Student: The target is a rhodanese-like domain-containing protein from a Bacteroidota bacterium, with this sequence: MKLRRFLFLIILGTWYTVTAMAQQTAGMFDISAKEARTLISKDSGVVLIDVRSPQEYNQERIANIPLLPLQFVEKRIRDLEQYKKKKIIVYCLTGARSDLAVEILREYGFNAQNMQGGLLQWKALGYPTISGALQ

The starting minibinder is: DDDDDDDDEERREIRKLIIRRLDRDGGEVVREFDEFYERQQEEDGRSDSFFRDFYNWYRRRHQ

Co-folded model of the target and the binder:
């Protein structure tokens, strides 16, 4: 039992899958703004999170979605437990901060993807935004 | 295995350093981080060492 299970895991897909995900390649968890919009609009199993500053969020954002500034993602990881079984799409202005946030989230076991190009790409595609402080 | 985590530990420490600078120094560091990211995408695509490359570039520029 033990030997067969170890050889199976080493030789077959579980080992290679774990190793590939642990080595994280640049862009591996990126998702386009077009695909993100489709998923957000049709799949209740998807949540979008903004990791920018509160000032940026109030000035312009994709929707009235959770704001979790990058510096708090790890500190407040327990607040995200409700999303453990969901796909999390993370965005910022350009993708830079959300790329870092996705790394953290995936290390804690969340199914997180980075919206490539961020709010800038979202707007370049003509997608709507909203503004104003939340209460 | 702890040996598999050595490179991951360095990567996590670099991320913490970057986040601390973004949090402490606000919009100027955010702008530089965004610009560095976009430049990497234009030239060679983003590398697996991106966070280390940014931190080293930032440190040299602001010594």
């Amino acid at each position: 039992m033990k030997l067969r299970r170890f050889l199976f895991l080493i030789i077959l897909g579980t080992w290679y899958t774990v190793t590939a995900m642990a080595q994280q390649t640049a862009g591996m968890f990126d998702i386009s703004a077009k695909e993100a919009r489709t998923l957000i609009s049709k799949d209740s199993g998807v949540v979008l999170i903004d990791v920018r500053s509160p000032q940026e969020y109030n000035q312009e954002r994709i929707a009235n979605i959770p704001l979790l500034p990058l510096q708090f993602v790890e500190k407040r990881i327990r607040d995200l437990e409700q999303y453990k079984k969901k796909k999390i799409i993370v965005y910022c202005l350009t993708g830079a901060r959300s790329d870092l946030a996705v790394e953290i989230l995936r290390e804690y076991g969340f199914n997180a993807q980075n919206m490539q190009g961020g709010l800038l790409q979202w707007k370049a595609l003509g997608y709507p935004t909203i503004s104003g402080a939340l209460q | 295995d702890d040996d598999d985590d050595d490179d991951d530990e360095e990567r996590r420490e670099i991320r913490k350093l970057i986040i601390r600078r973004l949090d402490r120094d606000g919009g100027e560091v955010v702008r530089e981080f965004d610009e560095f990211y976009e430049r990497q995408q234009e030239e060679d695509g983003r590398s697996d060492s991106f966070f280390r490359d940014f931190y080293n570039w930032y440190r040299r520029r602001h010594q």

Tutor: Every structure and binding effect we discuss is computed rather than measured.

Student: In the first round, would D48H likely compromise the binder's hold on the target?

Tutor: Unlikely; the predicted hold stays about the same. The binder's loop residue D48 rests against target T25 and hydrogen-bonds to the A26 backbone, whereas histidine only grazes target A22, Q24 and A26. That bond seems dispensable, and the starting design remains the incumbent.

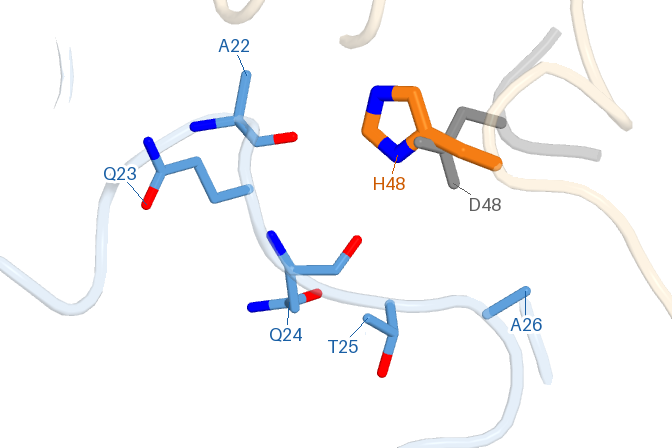
D48H near target A22 to A26, with the old side chain gray, the new one orange and target residues blue. These views use one predicted model apiece and draw its polar contacts as dashes; the discussion ignores those that don't recur across predictions.

Student: How does binding shift, if at all, with R12H?

Tutor: It shifts downward in the prediction. In helix 1, R12 only brushes target E107, while histidine leans on it and forms a hydrogen bond. Those closer contacts don't explain the decline, though losing a positive charge near an acid might.

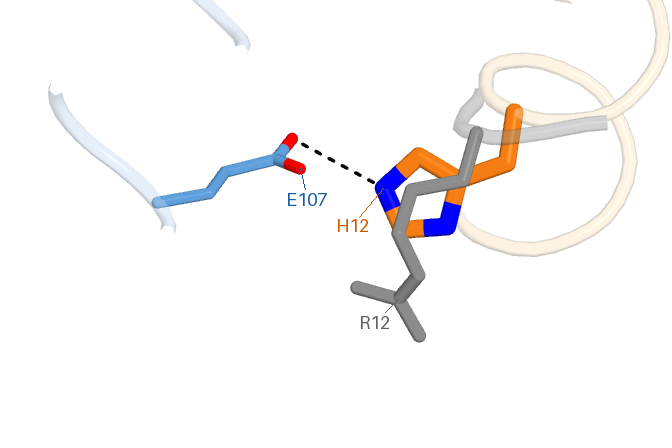
R12H beside target E107.

Student: Does R15K/I19K strengthen or weaken the complex?

Tutor: It is predicted to weaken it greatly, leaving no reliable placement for the binder. In helix 1, R15 lies across target L100 and I104 and forms salt bridges with E103 and E107, while I19 meets target L70 and Q71. Lysine lacks arginine's broad charged tip and is a poor stand-in for a hydrophobic isoleucine, so either edit could be responsible.

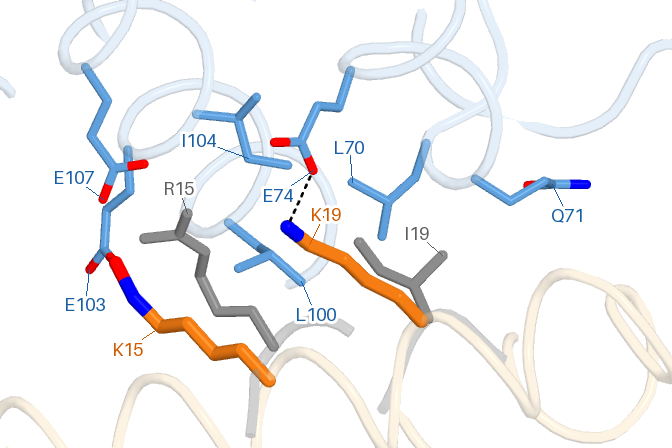
R15K/I19K with target L70, Q71, L100, E103, I104 and E107.

Student: Is K16Q/Y37V better, worse or the same as the incumbent?

Tutor: Far worse, by prediction, and the docking becomes uncertain. Binder K16 has no lasting target contact, but Y37 in helix 2 covers target G95 and A96. Such small residues leave room for a ring that valine may be too short to replace, although the paired edit prevents firm blame.

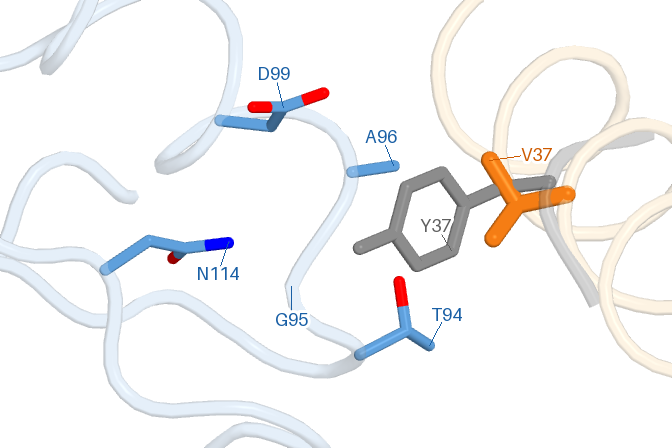
Y37V laid onto the earlier design's pose, near target T94, G95 and A96.

Student: Is Q40L likely to hurt the interaction?

Tutor: Yes, it likely does. Neither side chain at this helix 2 position keeps contact with the target. Elsewhere, binder L22 gains contact with target L70, and binder D23 trades its hydrogen bond to target Q71 for a salt bridge with K75. The effect appears indirect, with no clear cause.

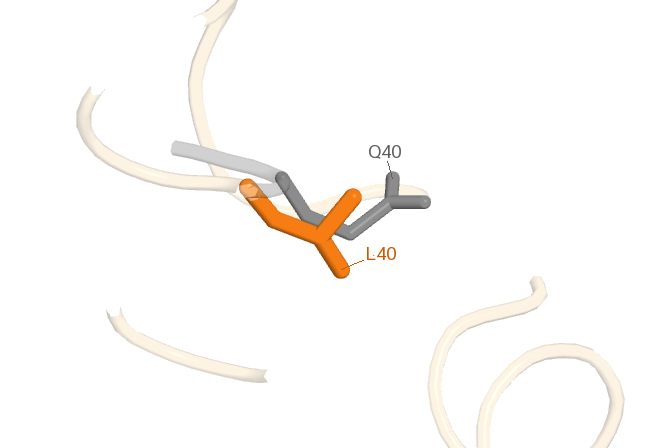
Q40L, with no target residue close enough to be drawn.

Student: Rank F33H/D34E against the incumbent: which binds more strongly?

Tutor: The incumbent, by a wide predicted margin; the variant has no dependable pose. In helix 2, F33 nestles against target A96, R97 and L100, while D34 hydrogen-bonds to target T94 and forms a salt bridge with R97. A more polar ring could spoil the hydrophobic fit, or a longer acid could overshoot its partners.

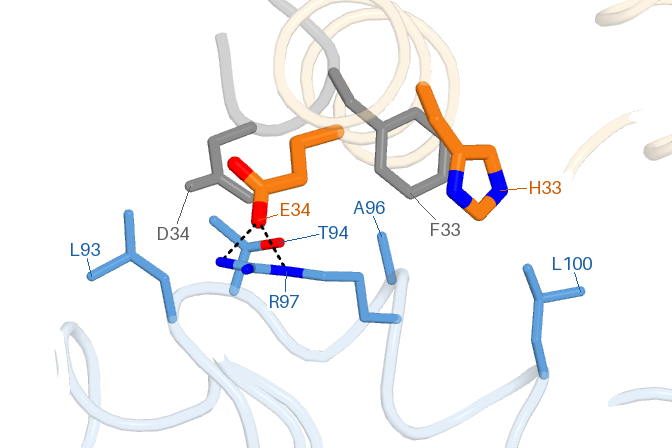
F33H/D34E with target T94, A96, R97 and L100.

Student: Would R11M/Y37F likely compromise the hold?

Tutor: Yes, likely severely, and the binder's position is left unresolved. Methionine cannot make the salt bridge from R11 in helix 1 to target E103. Phenylalanine keeps the ring that covers target G95 and A96 but lacks the hydroxyl. This round cannot separate the two losses.

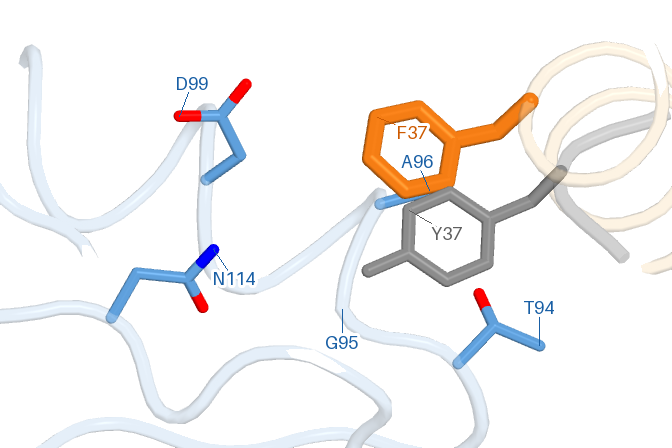
Y37F near target T94, G95, A96 and D99.

Student: How does binding shift with I19V?

Tutor: The prediction shows essentially no shift. Valine keeps isoleucine's contacts with target L70 and Q71 and adds L100, while binder D23 loses its hydrogen bond to Q71. A smaller branched hydrophobe seems adequate, but the incumbent stays.

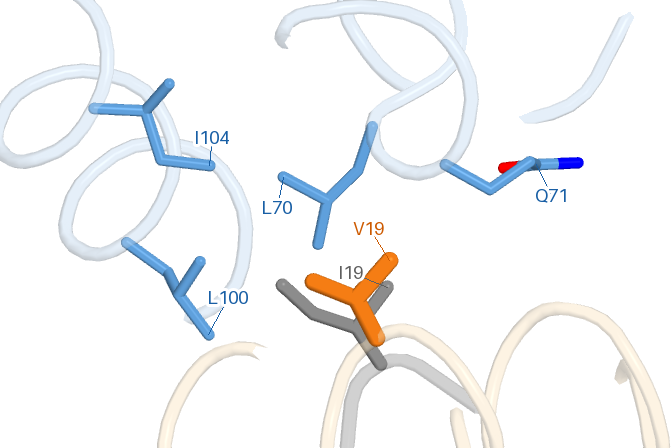
I19V with target L70, Q71, L100 and I104.

Student: Does E38L strengthen or weaken the complex?

Tutor: It strengthens the modelled complex. In helix 2, E38 only skims target T94 and L120, whereas leucine settles against T94. A nonpolar side chain plausibly suits threonine's methyl group better than a charged one that prefers water. E38L is carried forward in the new incumbent.

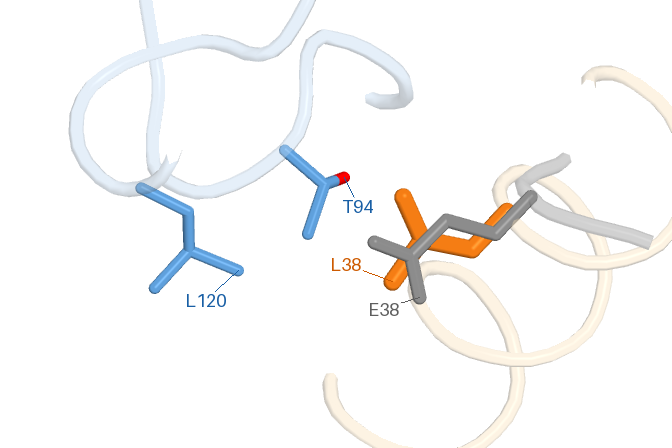
E38L beside target T94 and L120.

Student: Is R11A/F33Y better, worse or the same as that incumbent?

Tutor: Much worse, as computed. Alanine gives up the salt bridge to target E103. Tyrosine still meets target A96, R97 and L100, but the pose moves, separating binder Y37 from target T94 and binder F51 from target D99. The missing charge or the added hydroxyl could be at fault.

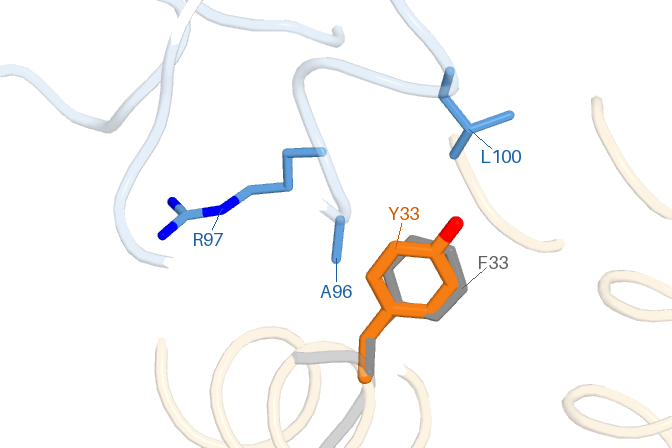
F33Y with target A96, R97 and L100, the old binder laid onto the new pose.

Student: Is L22F likely to hurt the interaction?

Tutor: Yes, it likely hurts a great deal, and no convincing pose emerges. L22 in helix 1 makes only glancing contact with target L70 and R97. Light contact need not mean spare room: the larger, rigid ring may crowd the interface or the binder's own helices.

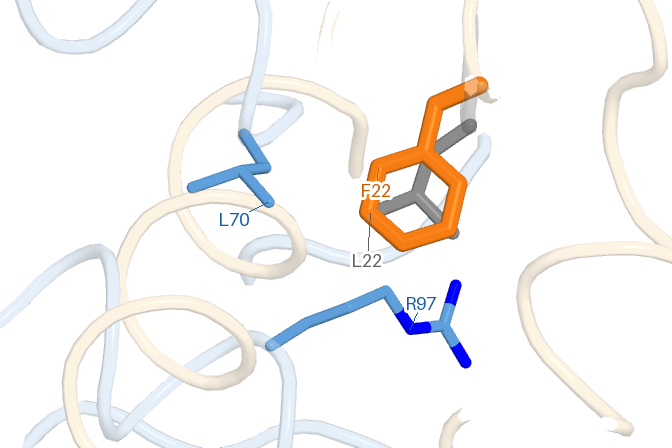
L22F laid onto the earlier design's pose, near target L70 and R97.

Student: Which binds more strongly, R46S or the incumbent?

Tutor: The incumbent is expected to. From the binder's loop, R46 lies against target D99 and forms a salt bridge with it. Serine, short and uncharged, makes no lasting contact, which suggests that this acid needs a long, positive partner.

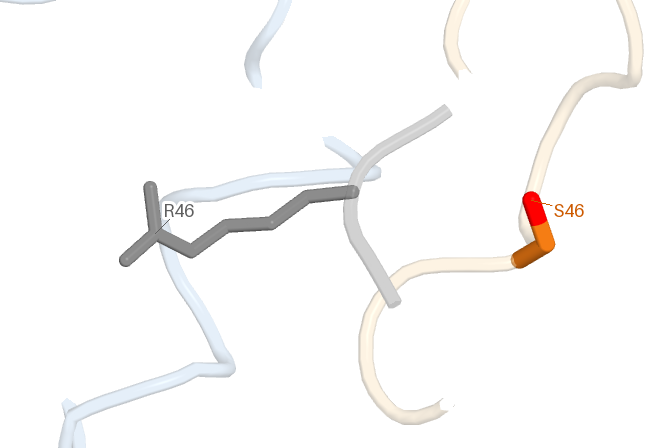
R46S, the old binder laid onto the new pose, with no target residue close enough to be drawn.

Student: Would R12N/Y37W likely compromise the hold?

Tutor: Yes, it likely loosens it. Asparagine brushes target E107 as arginine does, but without the charge. Tryptophan keeps tyrosine's contacts with target T94, G95 and A96, adds D99 and hydrogen-bonds to the T94 backbone, while binder F51 loses D99. The cost could lie with the bulkier ring or with removing R12, which would echo R12H.

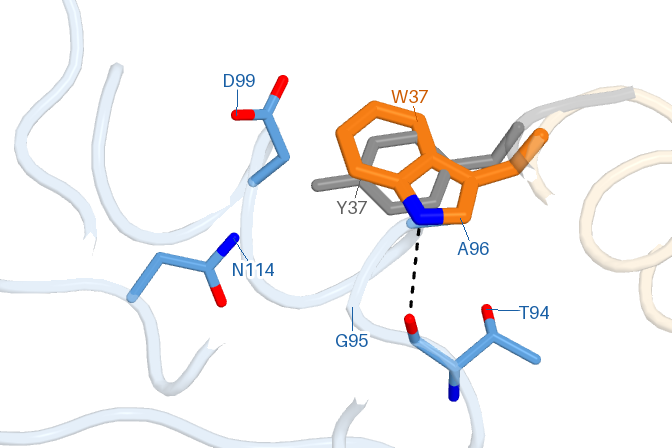
Y37W with target T94, G95, A96 and D99.

Student: How does binding shift with F33V?

Tutor: Downward, according to the prediction. Phenylalanine spans target A96, R97 and L100, but valine scarcely reaches A96. Binder L22 and L38 gain contact with target L70 and L120 respectively, binder D23 switches from target Q71 to K75, and binder F51 loses target E103. The rearrangement apparently cannot make up for the missing ring.

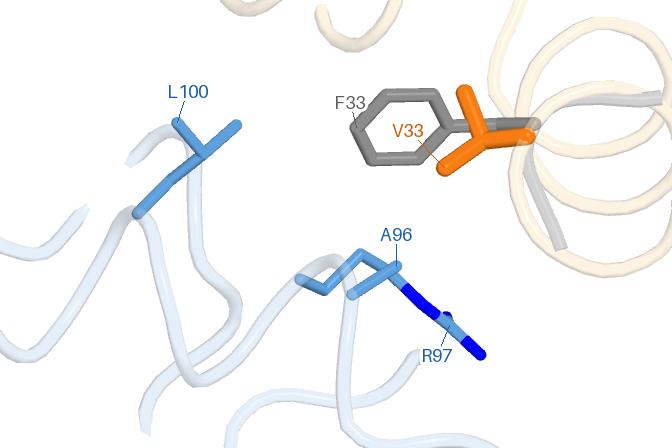
F33V with target A96, R97 and L100.

Student: Does L38V/F51I strengthen or weaken the complex?

Tutor: It is predicted to strengthen it. Valine preserves leucine's contact with target T94. In helix 3, F51 lies against target D99, L100 and E103, whereas isoleucine just grazes L100, and binder R46 gains contact with target G27. Removing a ring beside two acids may let the binder settle better, but neither edit can be credited alone. Both join the incumbent.

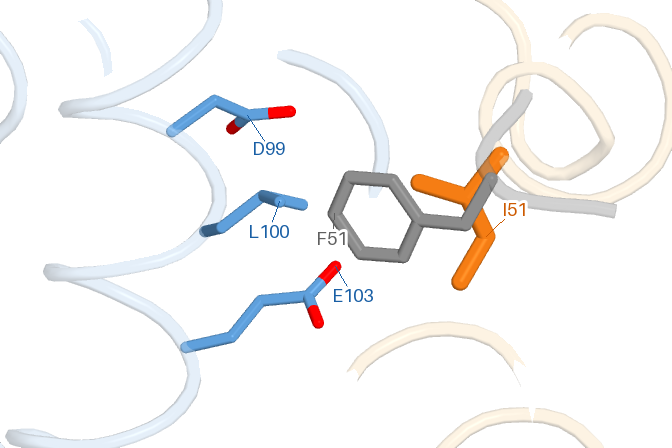
F51I with target D99, L100 and E103.

Student: Is K16R/S47L better, worse or the same?

Tutor: Far worse in the prediction. At position 16 in helix 1, lysine and arginine both skim target E74. In the binder's loop, S47 lightly touches target A26, and leucine loses that touch. Such small changes don't explain so large a drop.

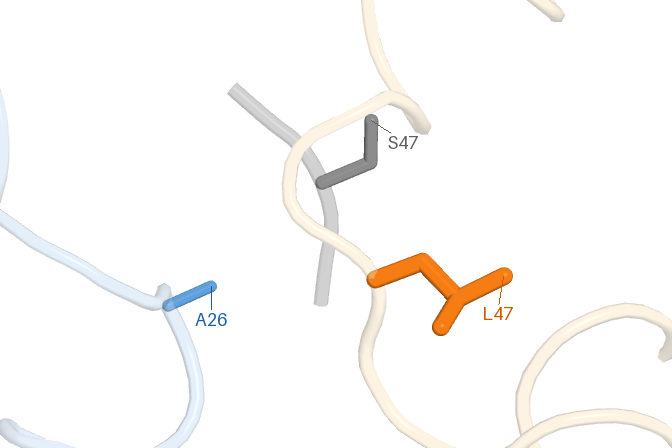
S47L near target A26.

Student: Is F36I likely to hurt the interaction?

Tutor: Yes, it probably does. Neither residue at this helix 2 position holds a target contact, yet binder R46 loses its contact with target G27. The ring may support the binder's own fold and so help position the loop. The incumbent stands.

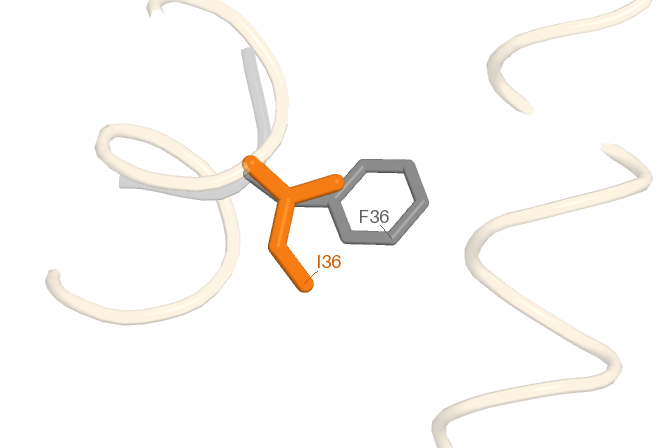
F36I, with no target residue close enough to be drawn.

Student: Which design comes out best overall?

Tutor: The one carrying E38V, reached through leucine, and F51I. Its predicted binding is far better than the start's, and its interface is modelled with confidence. Its sequence is: DDDDDDDDEERREIRKLIIRRLDRDGGEVVREFDEFYVRQQEEDGRSDSFIRDFYNWYRRRHQ

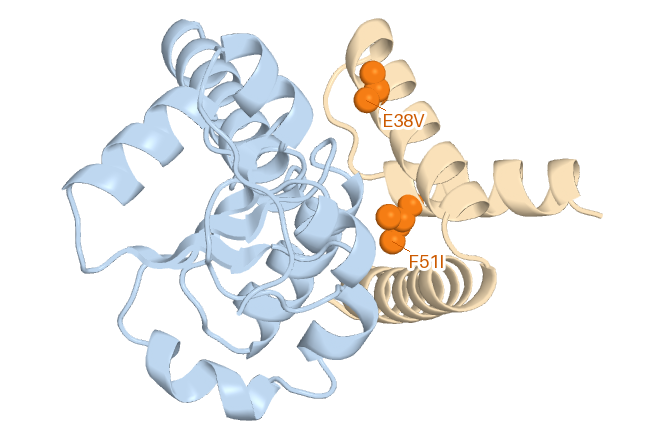
The whole final complex, with the target pale blue, the binder pale orange and side chains that differ from the start as orange spheres.

Student: What does this target want from a binder?

Tutor: The predictions favor positive side chains facing its acids. In the best design, binder R11, R12 and R15 form salt bridges with target E103 and E107, and binder R46 with target D30 and D99. Single edits support arginine at 12 and 46; the evidence at 11 and 15 comes from paired edits.

They also favor a fitted hydrophobic surface on the binder: phenylalanine at 33 against target A96, R97 and L100, isoleucine or valine at 19 against target L70 and Q71, and valine or leucine at 38 against target T94. Binder Y37 covers target T94 to A96 and hydrogen-bonds to Q116, while binder D34 links target T94 and R97. Every variant replacing either fares worse, though always with a second edit. The polar contacts of binder D23 and D48 look more negotiable, and position 51 does not need a ring.

The predictions argue against removing those positive charges, shrinking F33, enlarging L22, or assuming that binder residues without target contacts, such as F36 and Q40, are free to change.